Designing a minibinder against FhaB

The target is the FhaB protein from Negativicutes, possibly a single domain of it: MRKKDLARKITGWITLGIFAVQPSLTFAAEILPDTSAPIEQQPQVLEAANGVPLVRITEPSAGGVSMNLYDFFNVPERGAILNNSDHLSNTELAGYVQGNPNLMNGTAQIIVNEVTSTNPSELHGFLEVAGDRAGIVIANPNGILADGAGFLNTARVTLTTGRTEMDPA

The starting binder is: MKKKFKKDKIREIELKLEDGNTIKIKAKGVKAITVNGERYPLPPDEDEKNVIIFVKRPKTITLDFED

Backbone model:
């Protein structure tokens, strides 16, 4: 009998509440890039002045797709920001934030956030795109819990437990 | 200086799953939700604060927002 039998059931349908989150983990696995991924797919994760996670998304492809790989992708109740601006911009969640230096060749049309670890994702607050409006993809084969999730400055949000095939649209 | 979301226009969208669990999303300006390829058009943020959609096993959920 494996210890993971109970956890697998919970992961399968996005559990009610935050079972895994009675955290022995202080930050509850907020947002951490996958440091084993190719460097051009590793975003930098900072904090805005008010403590909201601030993600410097990676340079977009020629098709406008910013591909970002994570060990953890969780949006806390205070929210998180995907920085799609190459200059100072005003955000709902954190006021002014500095431009993202990864975007000197243009901003993203679609921001892909894929978890490559075995950790599920929990979305408990607003995810805001700073700067130019962009689509958001969140992909996590290990499950996505959305309880109190919200989205700002985006035309399309896709949440999937399927893999992203670098499939642009 | 205080920044505040306009909670009055935020719609709650609830997906009720076959196992009795729910997925709750708060958003404004959503014109359609697609679940596993099945599209559910929504009216503009006119009045309904709760939208309930029954789904079996969501694998992919896409929210389309108004321009």
């Amino acid at each position: 009998m494996r210890k993971k039998d109970l956890a697998r059931k919970i992961t399968g349908w996005i559990t009610l509440g935050i079972f895994a989150v009675q955290p022995s983990l202080t930050f509850a696995a907020e947002i951490l890039p996958d440091t084993s991924a190719p460097i051009e797919q590793q975003p930098q994760v900072l904090e805005a002045a008010n403590g909201v996670p601030l993600v410097r998304i990676t340079e977009p492809s020629a098709g406008g797709v910013s591909m970002n790989l994570y060990d953890f992708f969780n949006v806390p109740e205070r929210g998180a920001i995907l920085n799609n601006s190459d200059h100072l911009s005003n955000t709902e969640l954190a006021g002014y934030v500095q431009g993202n230096p990864n975007l000197m060749n243009g901003t993203a049309q679609i921001i892909v956030n894929e978890v490559t670890s075995t950790n599920p994702s929990e979305l408990h607050g607003f995810l805001e795109v700073a700067g130019d409006r962009a689509g958001i993809v969140i992909a996590n084969p290990n499950g996505i819990l959305a309880d109190g999730a919200g989205f700002l400055n985006t035309a399309r949000v896709t949440l999937t437990t399927g893999r992203t095939e670098m499939d642009p649209a | 200086m205080k920044k505040k979301f306009k909670k009055d226009k935020i719609r709650e969208i609830e997906l009720k799953l076959e196992d009795g669990n729910t997925i709750k999303i708060k958003a404004k300006g959503v014109k359609a939700i697609t679940v596993n390829g099945e599209r559910y058009p929504l009216p503009p943020d006119e009045d309904e604060k709760n939208v309930i959609i029954f789904v079996k096993r969501p694998k992919t959920i896409t929210l389309d927002f108004e321009d």

All structures and outcomes here are computed predictions, untested by experiment.

Problem: Following Thr62Tyr, how does the binder compare with the starting design in binding the target?

Solution: It is predicted to bind far worse. Binder Thr62 sits in a strand, lying against target Arg156 and hydrogen bonding to target Thr158. The mutant cannot be placed reliably on the target, so no new contacts explain the decline. The starting design remains the parent, the best design so far and the basis of the next mutant.

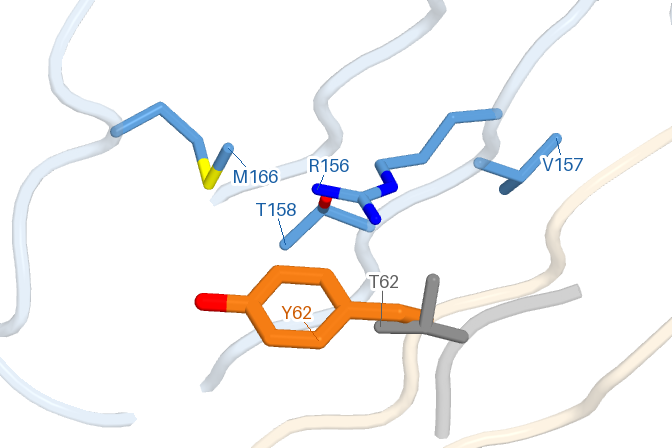
Thr62Tyr, with the old side chain in gray, the new one in orange, and target residues including Arg156 and Thr158 in blue. Each close-up shows one of several predicted models, with close polar atoms joined by dashes; some don't hold up in repeat predictions, and the text doesn't count them.

Problem: In what direction, if any, would Phe65Tyr move binding?

Solution: Upward, by prediction. Both rings at this binder strand position touch target Phe151, Thr154, Ala155 and Val157, and the backbone hydrogen bond to target Ala155 persists. Elsewhere, binder Lys26 gains contact with target Phe126 and Ala149 and a hydrogen bond to the backbone of target Gly148. The added hydroxyl has no evident partner, so the benefit may come from how the whole binder settles. This mutant becomes the parent.

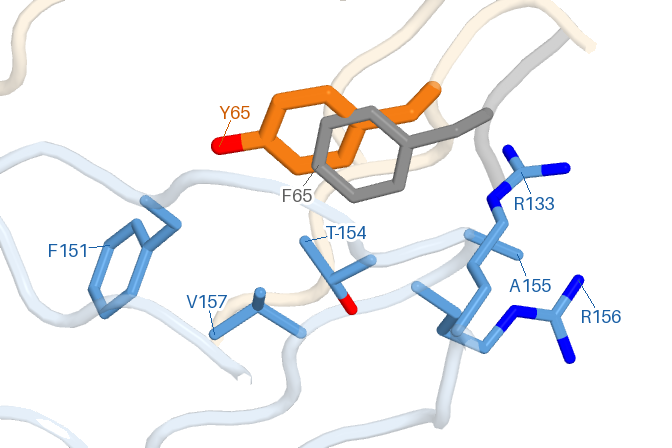
Phe65Tyr with target Phe151, Thr154, Ala155 and Val157.

Problem: Should I expect Lys59Leu to boost binding?

Solution: No, expect a large decline. This binder loop residue keeps its backbone hydrogen bond with target Thr161 and adds another to it, but the binder shifts. Its Ile23 now meets target Ala146, while its Glu66 loses a backbone hydrogen bond to target Arg133. The shift may cost more than the new contacts repay.

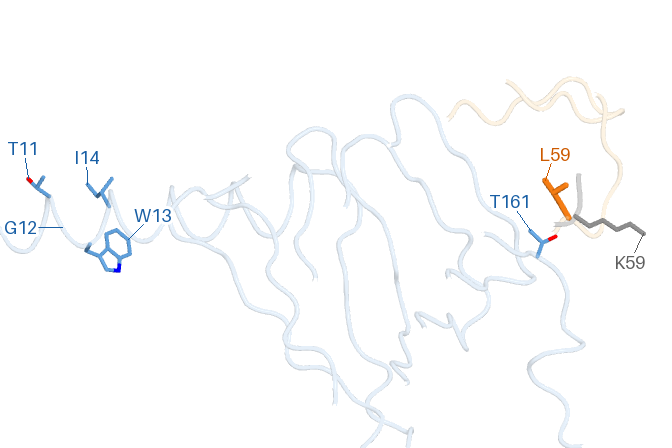
Lys59Leu with target Trp13, Ile14 and Thr161.

Problem: Would ordering Ile25Glu give me a better binder than I have now?

Solution: No, a far worse one is predicted. From its strand, binder Ile25 only grazes target Ala146, Ala149, Phe151 and Leu159, yet the mutant has no dependable bound arrangement. A charged carboxylate is probably costly to bury among these nonpolar residues.

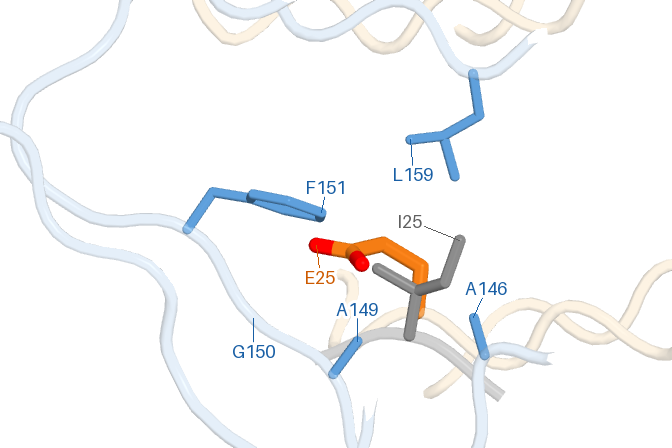
Ile25Glu with target Ala146, Ala149, Phe151 and Leu159.

Problem: Would Asp64Asn disrupt binding to the target?

Solution: Yes, modelled binding weakens. Binder Asp64, a strand residue, forms a salt bridge with target Arg156. Asparagine is similar in size but neutral and makes only a hydrogen bond there, which suggests that the charge matters. The backbone of binder Glu66 also loses its bond to target Arg133.

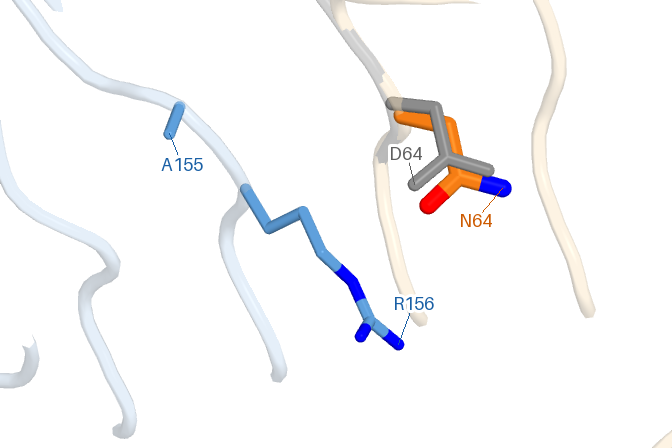
Asp64Asn with target Ala155 and Arg156.

Problem: Compare Thr62Tyr, now made alongside Tyr65, with the parent: which binds more tightly?

Solution: Neither; their predicted binding is about equal. Binder Tyr62 rests against target Arg156 and Thr158, giving up threonine's hydrogen bond to the latter, while binder Tyr65 loses its backbone bond and packing with target Ala155. The ring's packing may offset these losses. A substitution that fares badly in the starting design is thus tolerated here, though it is not carried forward.

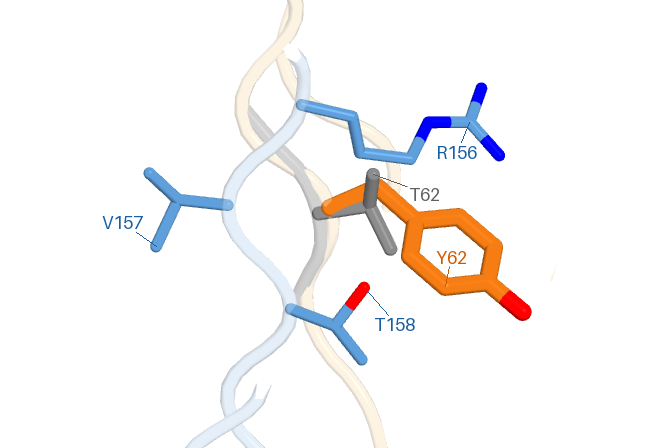
Thr62Tyr with target Arg156, Val157 and Thr158.

Problem: Following Arg57Lys, how does the binder compare with the parent?

Solution: It is expected to bind comparably. Neither side chain at this binder loop position makes lasting contact with the target, and both are positive, so presumably little changes. The parent keeps Arg57.

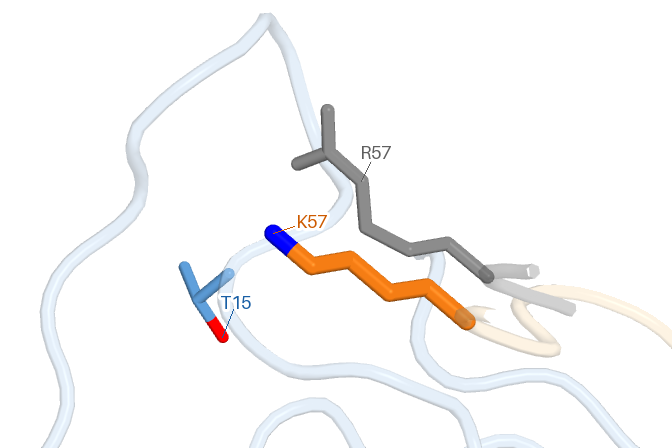
Arg57Lys with target Thr15.

Problem: Which way, if any, would Tyr65Ser move binding?

Solution: Sharply downward, by prediction. Binder Tyr65 covers target Phe151, Thr154, Ala155 and Val157, whereas the serine mutant finds no convincing fit. Serine retains a hydroxyl but lacks the ring shared by tyrosine and phenylalanine, which points to the ring as the important part.

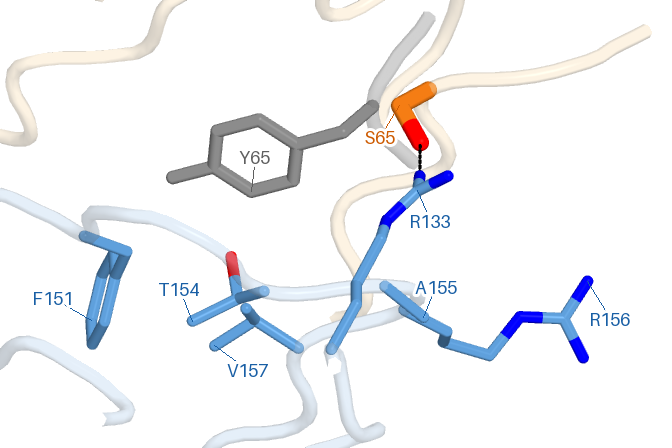
Tyr65Ser with target Phe151, Thr154, Ala155 and Val157.

Problem: Should I expect Lys26Asn to boost binding?

Solution: No, expect about the same. This binder strand position keeps its contact with target Phe126 and its backbone bond with target Ala149, but loses the packing on Ala149 and the bond to target Gly148. Binder Tyr65 also leaves target Val157. In possible compensation, binder Lys24 meets target Asp147, and binder Glu66 touches target Ala155 and trades its backbone bond to target Arg133 for a salt bridge. The parent keeps Lys26.

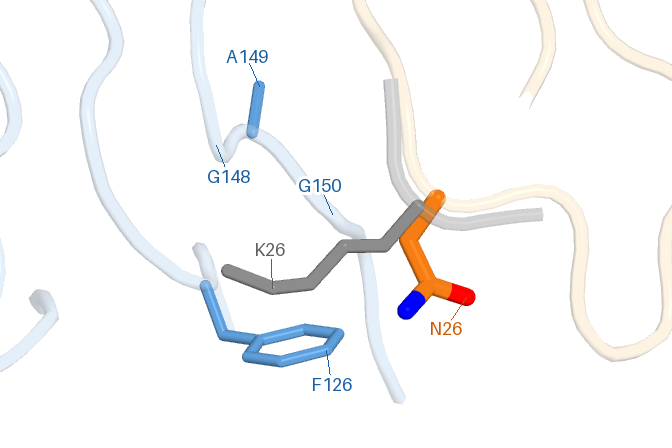
Lys26Asn with target Phe126, Gly148 and Ala149.

Problem: Would ordering Leu63Arg give me a better binder?

Solution: No, the prediction is for a far worse one. Binder Leu63 pairs its strand backbone with target Val157 and nestles against both that residue and target Phe151. With arginine, no trustworthy complex emerges. A long, charged side chain probably cannot be accommodated on this hydrophobic patch.

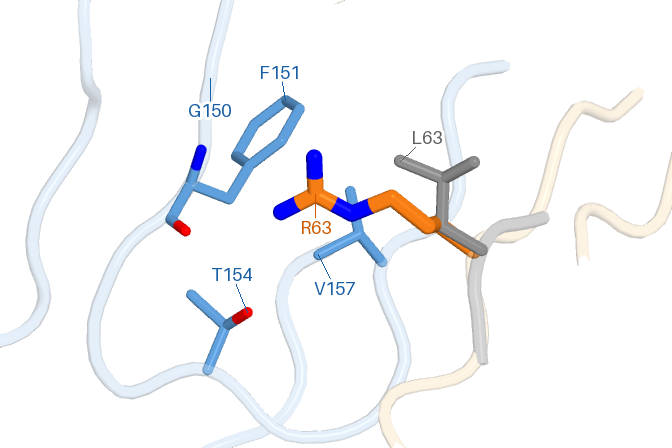
Leu63Arg with target Phe151 and Val157.

Problem: Would Ile25Ser disrupt binding?

Solution: Yes, predicted binding is severely disrupted. Binder Ile25 lightly contacts target Ala146, Ala149, Phe151 and Leu159, and with serine the binder's placement becomes uncertain. Since a small neutral residue fares as poorly as glutamate, the common cause is probably lost hydrophobic bulk, which may also support the binder's own fold.

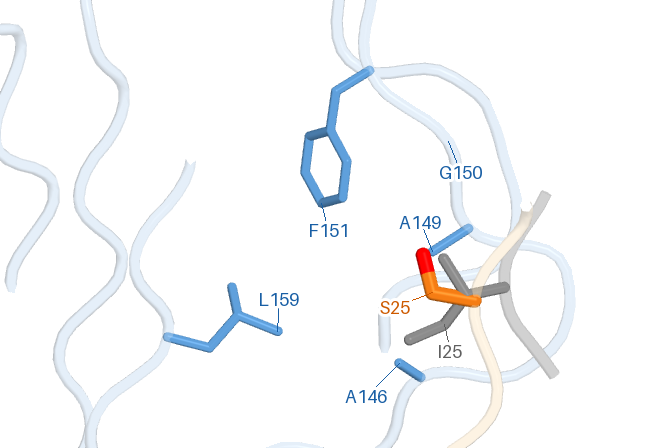
Ile25Ser with target Ala146, Ala149, Phe151 and Leu159.

Problem: Compare the Tyr40Arg mutant with the parent: which binds more tightly?

Solution: The mutant, according to the prediction. Position 40 lies in a binder strand where neither tyrosine nor arginine steadily touches the target, so contacts do not explain the gain. An effect on the binder's charge or fold is possible. This mutant, carrying Arg40 and Tyr65, becomes the parent.

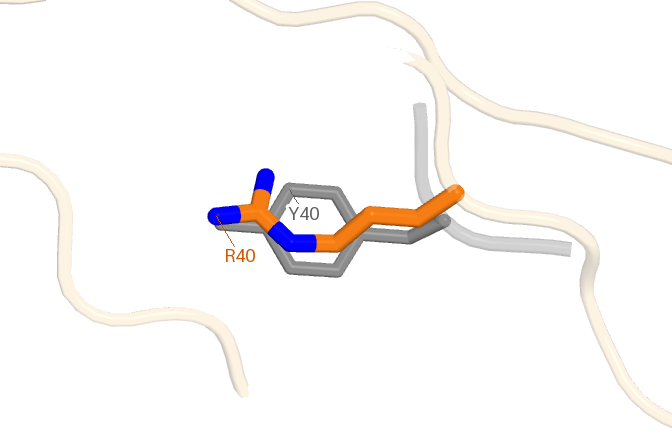
Tyr40Arg, with no target residue close enough to draw.

Problem: Following Arg11Ile, how does the binder compare with the parent?

Solution: It is predicted to bind worse. This binder loop position has no persistent target contact before or after, so the effect is probably indirect. Binder Ile25 parts from target Phe151, and binder Tyr65 from target Val157. Binder Glu66 swaps its backbone bond to target Arg133 for a salt bridge and meets target Ala155, apparently without making up the loss.

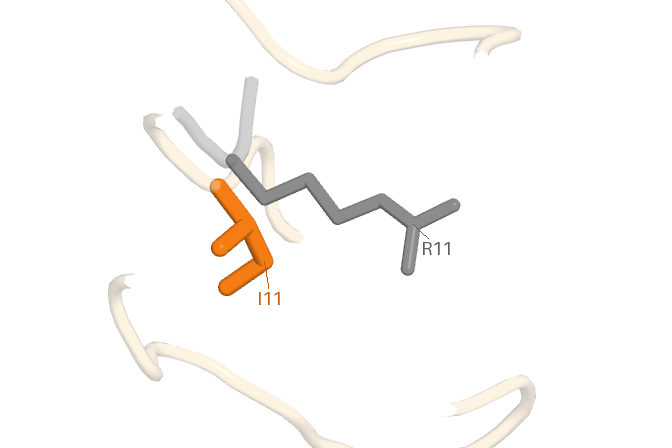
Arg11Ile, with no target residue near enough to show.

Problem: In what direction, if any, would Arg39Glu move binding?

Solution: Far downward, as modelled. Neither residue at this binder strand position holds a contact with the target, leaving the drop unexplained at the interface. Together with the Tyr40Arg result next door, the charge reversal suggests that positive charge suits this part of the binder.

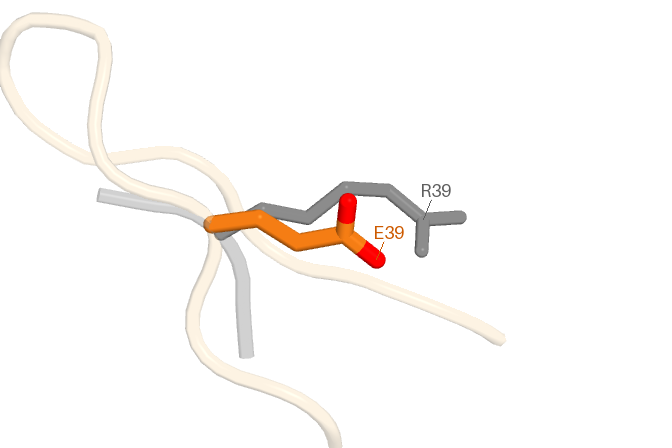
Arg39Glu, with no target residue close enough to draw.

Problem: Should I expect Lys28Phe to boost binding?

Solution: No, expect a decline. Neither side chain in this binder loop engages the target consistently, but other contacts change. Binder Phe5 gains packing against target Glu92 and Leu152, while binder Ile25 loses target Phe151, and binder Lys26 loses its bond to target Gly148 and its packing on target Ala149. Loosening that strand may outweigh the gain.

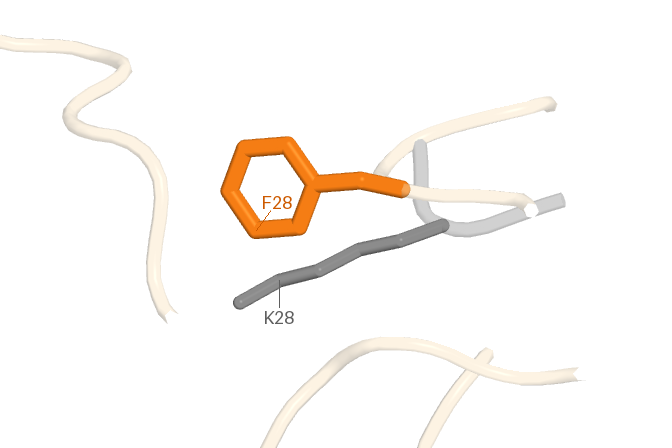
Lys28Phe, with no target residue near enough to show.

Problem: Would ordering Tyr65Leu give me a better binder than I have now?

Solution: No, a far worse one is expected. Leucine keeps the contacts with target Thr154 and Ala155, including the backbone bond, but misses target Val157. Binder Lys26 loses its bond to target Gly148 and its packing on target Ala149, and binder Glu66 loses its bond to target Arg133, though binder Ile23 gains target Ala146. Hydrophobicity alone seems unable to replace a broad aromatic ring.

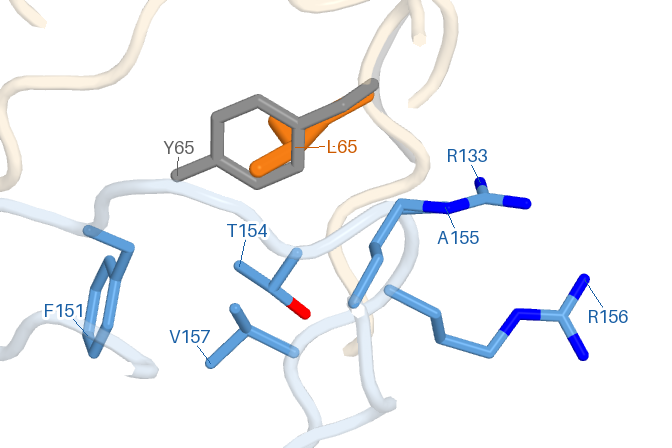
Tyr65Leu with target Phe151, Thr154, Ala155 and Val157.

The best design carries Tyr40Arg and Phe65Tyr. It has a confidently modelled interface and is predicted to bind far better than the starting design. Its sequence is: MKKKFKKDKIREIELKLEDGNTIKIKAKGVKAITVNGERRPLPPDEDEKNVIIFVKRPKTITLDYED

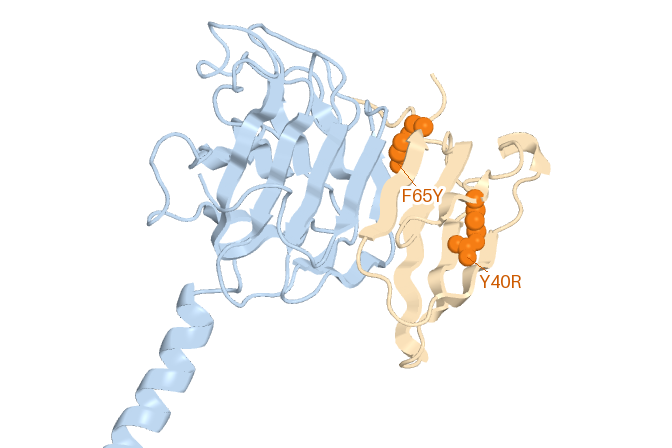
The final complex, with the target in pale blue, the binder in pale orange, and binder Arg40 and Tyr65 as orange spheres.

The predictions favor a binder that pairs backbone to backbone with the target's strands: binder residues 59 to 65 along target Thr161 to Ala155, and binder Lys24 and Lys26 along target Ala146 to Ala149. Around target Phe151 and Val157, they favor hydrophobic side chains at binder positions 25 and 63 and an aromatic ring at 65, preferably tyrosine. A negative charge at binder position 64 suits target Arg156. Binder position 26 accepts lysine or asparagine, and threonine is the safer choice at 62.

The predictions also favor positive residues at binder positions 11, 28, 39, 40 and 59, although no direct side-chain contact explains this. They argue against removing those charges, neutralizing binder Asp64, putting polar or charged residues at 25 or 63, and giving up the ring at 65.